An arginine at the very start of the target chain marks one end of this site, which runs across a β-sheet to a patch of valine, leucine and phenylalanine side chains. The target was a MORN repeat-containing protein from Corynebacterium, and the binder a 92-residue helical minibinder. Every binding verdict here was computed from predicted structures, with nothing measured.

Target: MRGEIFYDSGELKYSGGTSIDPQTGDVYREGHGVEYYEDGTPKKVGVFQRRGLVYGCEFYPSGRLKSVATYNDPEDGAYYGPSYPVTGTFFDEEGQILHSGPFTISRSGIGWPRVVEPEGYGPLD

Starting binder: NEDDKKELEKLKKEAQKYLKKLEEDGDEDDEEIFEKLDKIFKKMFLIMLKLLEGGEDAEKNKKIVKEVLKIMMKAVKLSIKKKKKKKKKKKK

The two are predicted to dock like this:
């Protein structure tokens, strides 16, 4: 099923594959799609599940490629946070490869997991 | 590596063929075409990951990755356009 999800502002947040939660009726991401920044520029492109990418690419607000990666197993029933990258390539905004290979994730502390390697990747969202 | 690039080029041409079919009038086969595109994009993505892992070749291969991303984004644009056409038909 194809669908759209919007920011509270009314701007398009996601377009692509969707599914419906049979208990709540909520529409959620599932399948190939694009997530956008509020200004309409692409933010993430790939295959999504409810919590985020399963595999795909990220972009900086400038439109430059940020990452190409695979993400945590969508069938992991013990994790309810945003999807996090497991292995891939991370670029700086000038297009240089800063990291290629496994990502290191820390689950210690309050809140969602953090990417500790590569440094500078930023928070999950 | 040279085999991966050849396979990626083959997959790009196949995806472009299905995108052309989506651009044609009629929407009887659209869902089946999108399913086939999703499978092609998964294969392309796995190859892109391999191509970007190489050191010096990774910089050269970024152009190939950008081409693949353009094709993926075109598929999403067509999906939105086709959904809007279906919505207009239901209103009539």
């Amino acid at each position: 099923m194809r669908g759209e999800i919007f920011y509270d502002s009314g701007e398009l947040k996601y377009s692509g594959g969707t599914s419906i939660d049979p208990q709540t009726g909520d529409v959620y991401r599932e399948g190939h799609g694009v997530e956008y920044y509020e200004d309409g520029t692409p933010k993430k492109v790939g295959v999504f599940q409810r919590r985020g990418l399963v595999y795909g690419c990220e972009f900086y607000p400038s439109g430059r490629l940020k990452s190409v990666a695979t993400y945590n197993d969508p069938e992991d029933g013990a994790y309810y946070g945003p999807s996090y990258p497991v292995t891939g390539t991370f670029f700086d905004e000038e297009g240089q490869i800063l990291h290629s290979g496994p990502f290191t994730i820390s689950r210690s502390g309050i809140g969602w997991p953090r990417v500790v390697e590569p440094e500078g990747y930023g928070p999950l969202d | 590596n040279e085999d991966d690039k050849k396979e990626l080029e083959k997959l790009k041409k196949e995806a472009q063929k299905y995108l052309k079919k989506l651009e044609e009038d009629g929407d009887e086969d659209d869902e089946e075409i999108f399913e086939k595109l999703d499978k092609i994009f998964k294969k392309m993505f796995l190859i892109m990951l391999k191509l970007l892992e190489g050191g010096e070749d990774a910089e050269k291969n970024k152009k190939i990755v950008k081409e693949v991303l353009k094709i993926m984004m075109k598929a999403v644009k067509l999906s939105i356009k086709k959904k809007k056409k279906k919505k207009k038909k239901k209103k009539k």

Initially, binder helix 2 placed F34 and D38 by target R2, F45 over target Y55 and G56, and L52 against target F91. Helix 3 added K62, L69, M73 and V76. Each mutant was made from the working design, meaning the best so far, and compared with it. All mutations were in the binder.

## M73→F + S79→Y

M73→F + S79→Y, both in helix 3, gave a predicted loss. M73 had rested on target P42 and S79 had grazed target R2, but the mutant could not be placed reliably. The aromatic rings may have been too bulky, though neither was tested alone. The starting binder was retained.

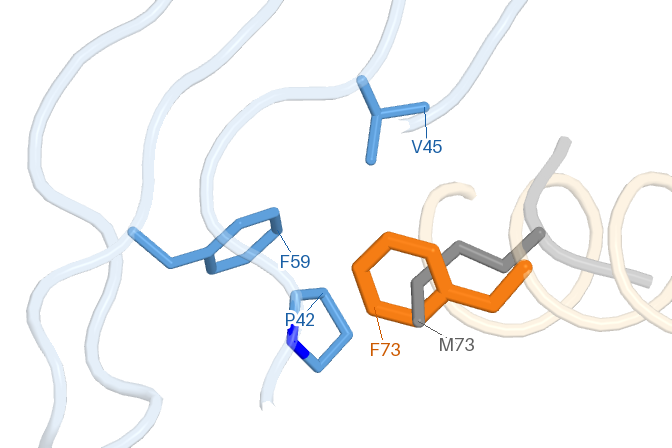
M73→F beside target P42, V45 and F59, with the old side chain gray, the new one orange and target residues blue. These views use one predicted model apiece and draw its polar contacts as dashes; the text counts only contacts that most of the models share.

## F34→Y + D38→F

With F34→Y + D38→F in helix 2, predicted binding was improved. Y34 still lay against target R2. Position 38 gave up its salt bridge to that arginine but kept touching target H32, whose ring plausibly suits a nonpolar partner. Binder L69 and M73 also reached target V45. This became the working design.

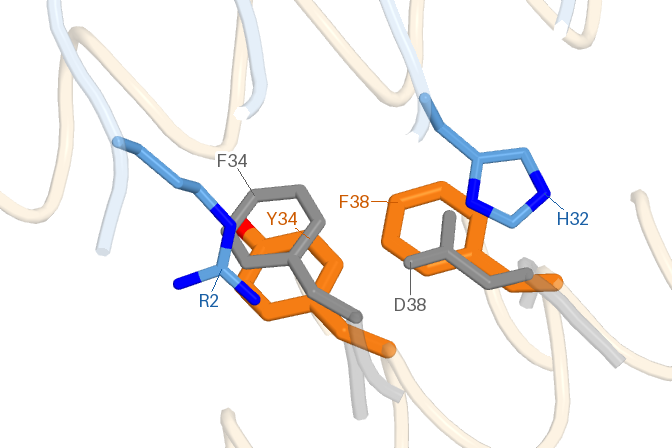
D38→F and F34→Y with target R2 and H32.

## F38→L

F38→L left predicted binding essentially unchanged. Leucine sat against target H32 as phenylalanine had, suggesting that this contact did not require an aromatic ring. F38 stayed.

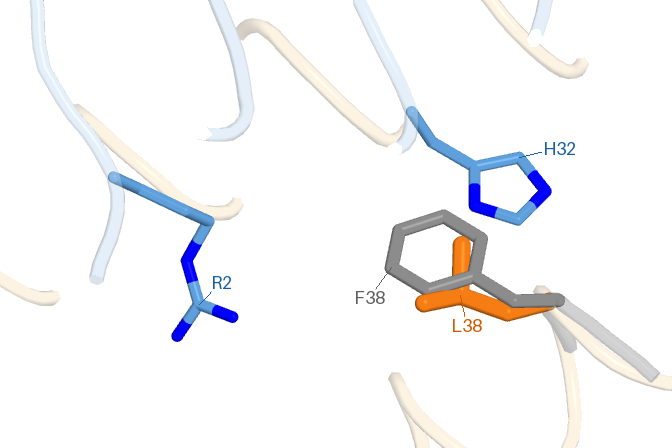
F38→L near target R2 and H32.

## E31→R + L52→R

Computed binding went down sharply with E31→R + L52→R, and the pair was dropped. On helix 2, E31 had formed a salt bridge with target R2, while L52 had nestled among target V68, T89 and F91. No dependable binding geometry emerged. Either repulsion from R2 or a charge in that largely nonpolar patch could explain it.

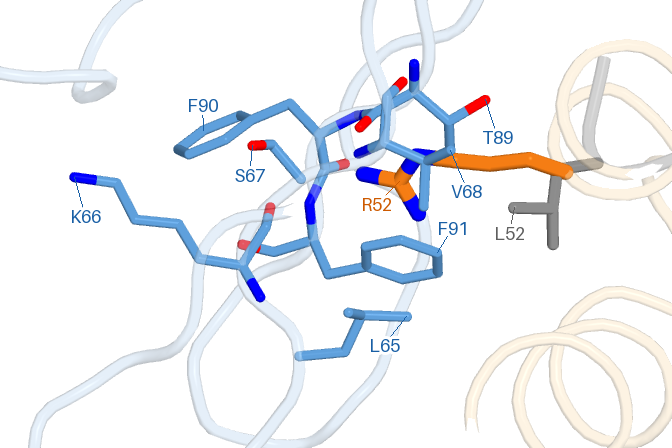
L52→R laid onto the earlier design's pose, near target V68, T89 and F91.

## E31→R + V76→T

E31→R + V76→T produced a large predicted loss and was discarded. R31 lost the salt bridge to target R2 and found no lasting partner. In helix 3, V76 had covered target H32, G33 and V34, whereas the more polar threonine touched S15 and V34. Binder I80 also came away from the target's first strand. The two mutations' effects could not be separated.

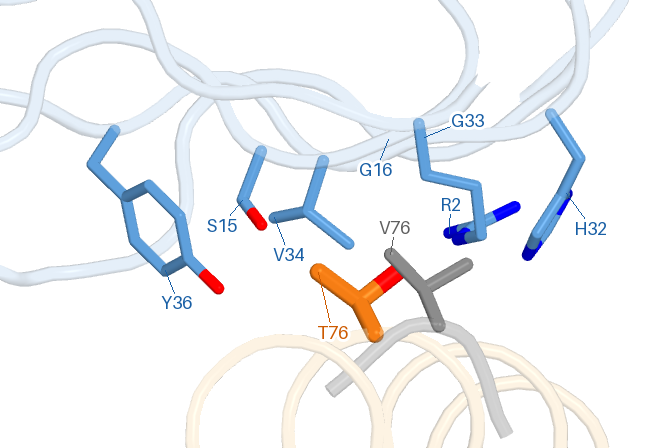
V76→T among target S15, H32, G33 and V34.

## F45→W

F45→W, in helix 2, was predicted to be harmful. Phenylalanine had spanned target Y55, G56, V68, A69 and T70; tryptophan picked up C57 but let go of A69 and T70. Glycine leaves room for a ring to lie close to the sheet, and the larger indole probably fitted that space less well. F45 was kept.

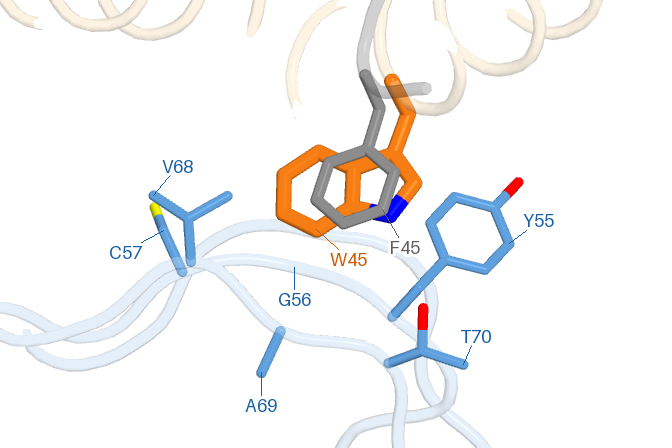
F45→W over target Y55, G56, C57, V68, A69 and T70.

## E31→G + G55→W

E31→G + G55→W was computed to be strongly unfavorable and was set aside. Glycine removed the acid that paired with target R2 and may have loosened helix 2. Tryptophan added bulk to a binder loop that had only brushed target I97. With the mutant's placement uncertain, the cause remained open.

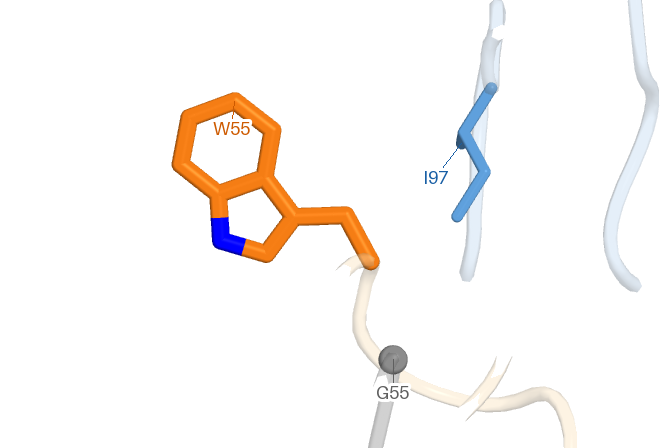
G55→W next to target I97.

## V76→A

Predicted binding was greatly reduced by V76→A. Valine had covered target H32, G33 and V34, and with alanine the binder had no convincing docked position. Target G33 has no side chain, so the binder probably needed to supply enough bulk to fill the space above it. Valine stayed.

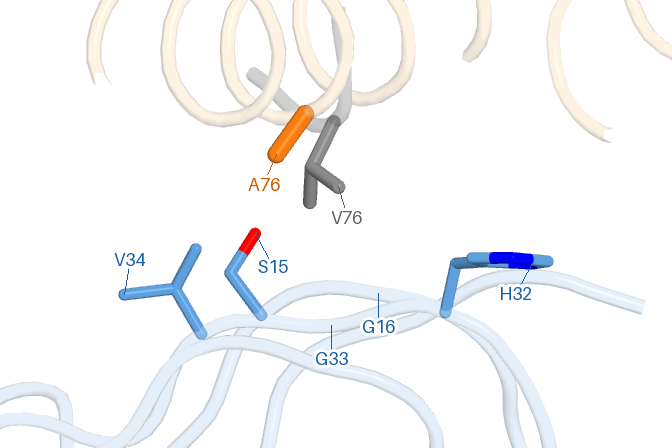
V76→A superimposed on the earlier design's pose, by target H32, G33 and V34.

## F45→L + I80→D

A large predicted loss followed F45→L + I80→D, so neither was adopted. The ring over target Y55 and G56 was gone, and an acid replaced the helix 3 isoleucine that had lain along target R2, G3 and E4. The complex could not be modelled with confidence. Poorer packing and repulsion from target E4 were both plausible causes.

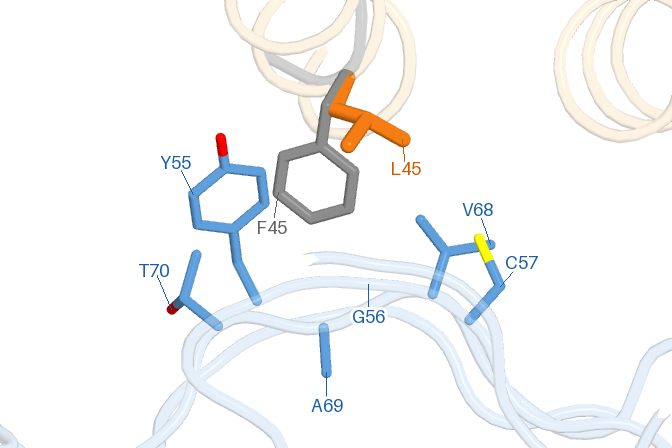
F45→L overlaid on the earlier design's pose, with target Y55, G56, V68, A69 and T70.

## L52→N + K84→H

L52→N + K84→H was predicted to be very harmful and was not kept. L52 had supplied nonpolar contact with target V68, T89 and F91, and K84 in helix 3 had paired with target E4. Polar asparagine and mostly neutral histidine would be poor substitutes, but no trustworthy arrangement was found to show what happened.

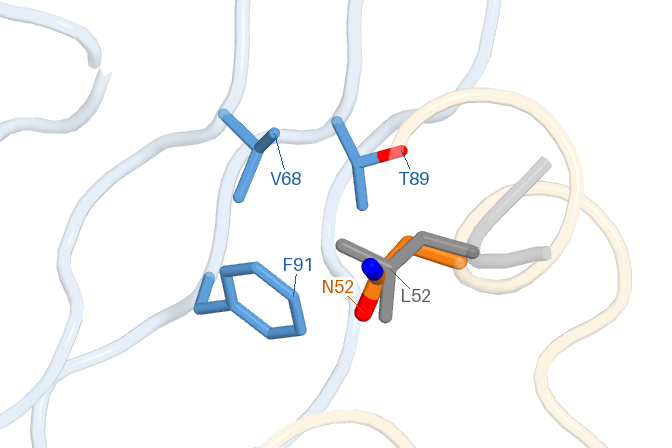
L52→N facing target V68, T89 and F91.

## E31→I

On its own, E31→I reduced predicted binding. Isoleucine made no persistent target contact in place of the salt bridge to target R2. Binder Y34 also lost touch with that arginine, although F38 gained it. This was the cleanest evidence that the charge pair mattered, and E31 remained.

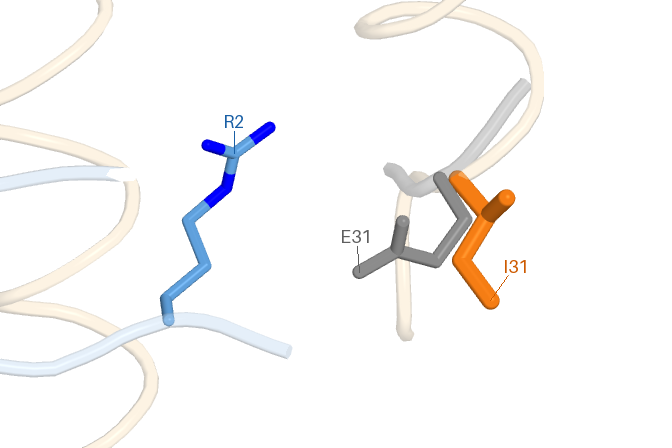
E31→I beside target R2.

## K62→I

K62→I, early in helix 3, brought a predicted gain. Lysine had leaned on target F91 and hydrogen-bonded to the backbone of target G95. Isoleucine kept the F91 contact without that bond, so a nonpolar side chain apparently suited this spot better than a charged one. I62 joined the working design.

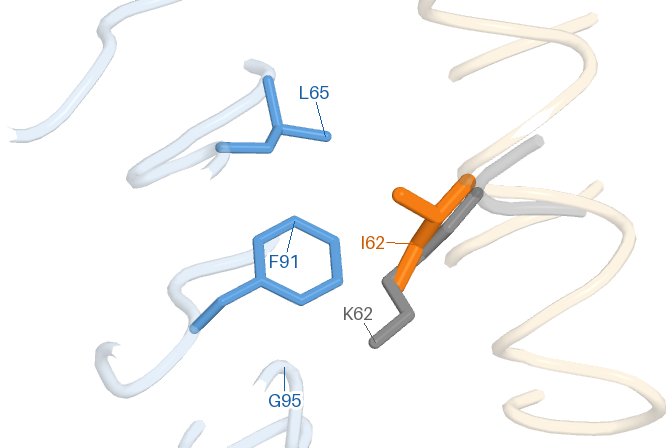
K62→I with target L65, F91 and G95.

## I62→M + S79→A

For I62→M + S79→A, computed binding went down steeply. Methionine touched target L65 as well as F91, while alanine lost the contact serine had made with target R2. Methionine's flexibility or the missing hydroxyl may have cost something, but these modest contact changes hardly explained the size of the drop. Both were left behind.

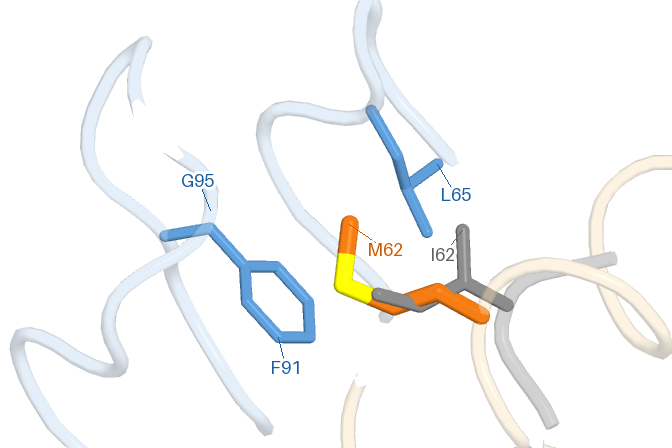
I62→M near target L65, F91 and G95.

## V76→I + I80→V

V76→I + I80→V was computed to be favorable. I76 held target G33 and V34 and reached H32, which valine was no longer touching by this stage. V80 kept target G3 and E4 and traded R2 for G16. Hydrogen bonds also appeared from binder S79 to target R2 and from binder K66 to the backbone of target G63. Shifting bulk by one helical turn may have seated helix 3 better, and the pair was carried forward together.

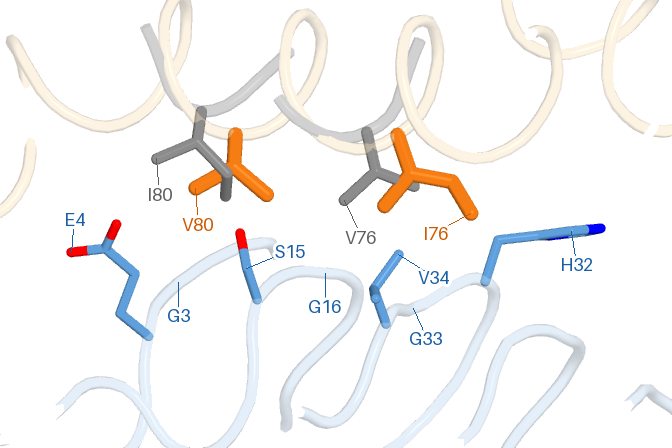
V76→I and I80→V over target G3, E4, G16, H32, G33 and V34.

## F38→D

Restoring the original aspartate with F38→D gave a predicted loss. D38 touched target H32 and even hydrogen-bonded to it, but its old salt bridge to target R2 did not return. Given that leucine had been tolerated, the cost of stripping water from a charge was a likely reason. The working design kept F38.

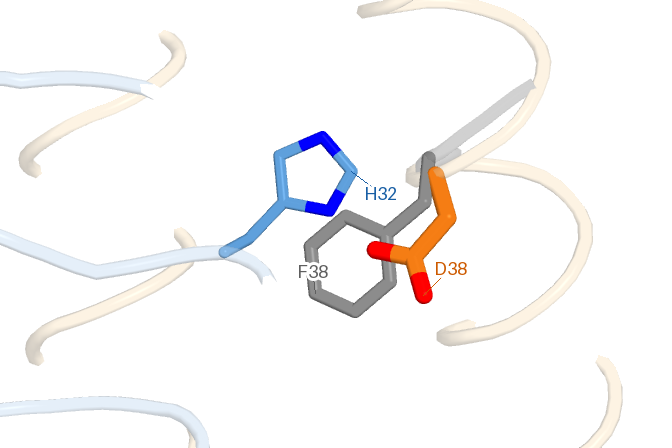
F38→D against target H32.

## K66→I + L69→M

K66→I + L69→M, in helix 3, was predicted to be harmless but offered no clear gain, so it was not adopted. I66 lost the hydrogen bond to target G63 and only skimmed target F59. M69 kept leucine's contacts with target C57 and F59 and added V45. The extra packing may have offset the lost bond, or neither may have mattered much.

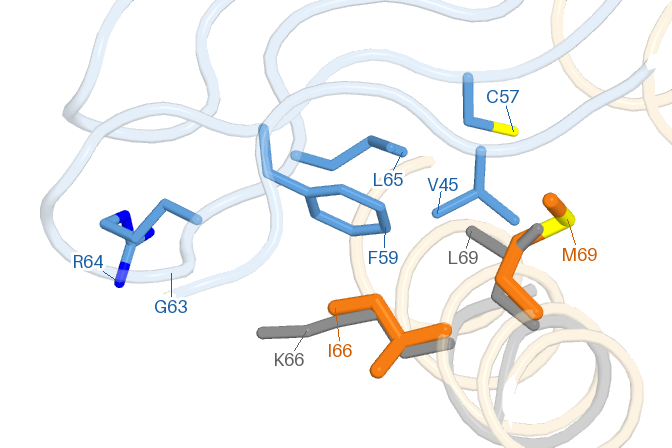
L69→M and K66→I near target V45, C57, F59 and G63.

## What this target wants

The best design carried F34→Y + D38→F + K62→I + V76→I + I80→V. Its predicted binding was greatly improved over the start, and its interface was modelled with confidence.

Final binder: NEDDKKELEKLKKEAQKYLKKLEEDGDEDDEEIYEKLFKIFKKMFLIMLKLLEGGEDAEKNIKIVKEVLKIMMKAIKLSVKKKKKKKKKKKK

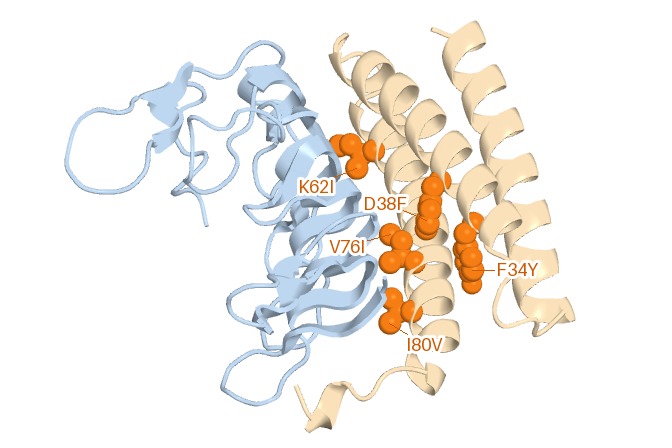
The whole final complex, with the target pale blue, the binder pale orange and side chains that differ from the start as orange spheres.

The predictions favored closely fitted nonpolar side chains along the sheet. On binder helix 2, that meant phenylalanine or leucine at 38 against target H32, and phenylalanine at 45 over target Y55 and G56. Leucine at 52 probably belonged with them, although it was only changed alongside other positions. On helix 3, they favored isoleucine at 62 against target F91, and isoleucine at 76 over target G33 and V34, paired with valine at 80. Binder L69 and M73 covered the middle of the sheet.

Around target R2, the predictions favored an acid at binder position 31. The final model also had binder S79 hydrogen-bonded to that arginine and binder K84 paired with target E4, though neither was tested alone.

The clearest things to avoid in these predictions were losing the acid at 31, aspartate at 38, tryptophan at 45 and alanine at 76. Paired mutations also cast doubt on polar or charged residues at 52, 76 and 80, and on aromatic bulk at 73 and 79.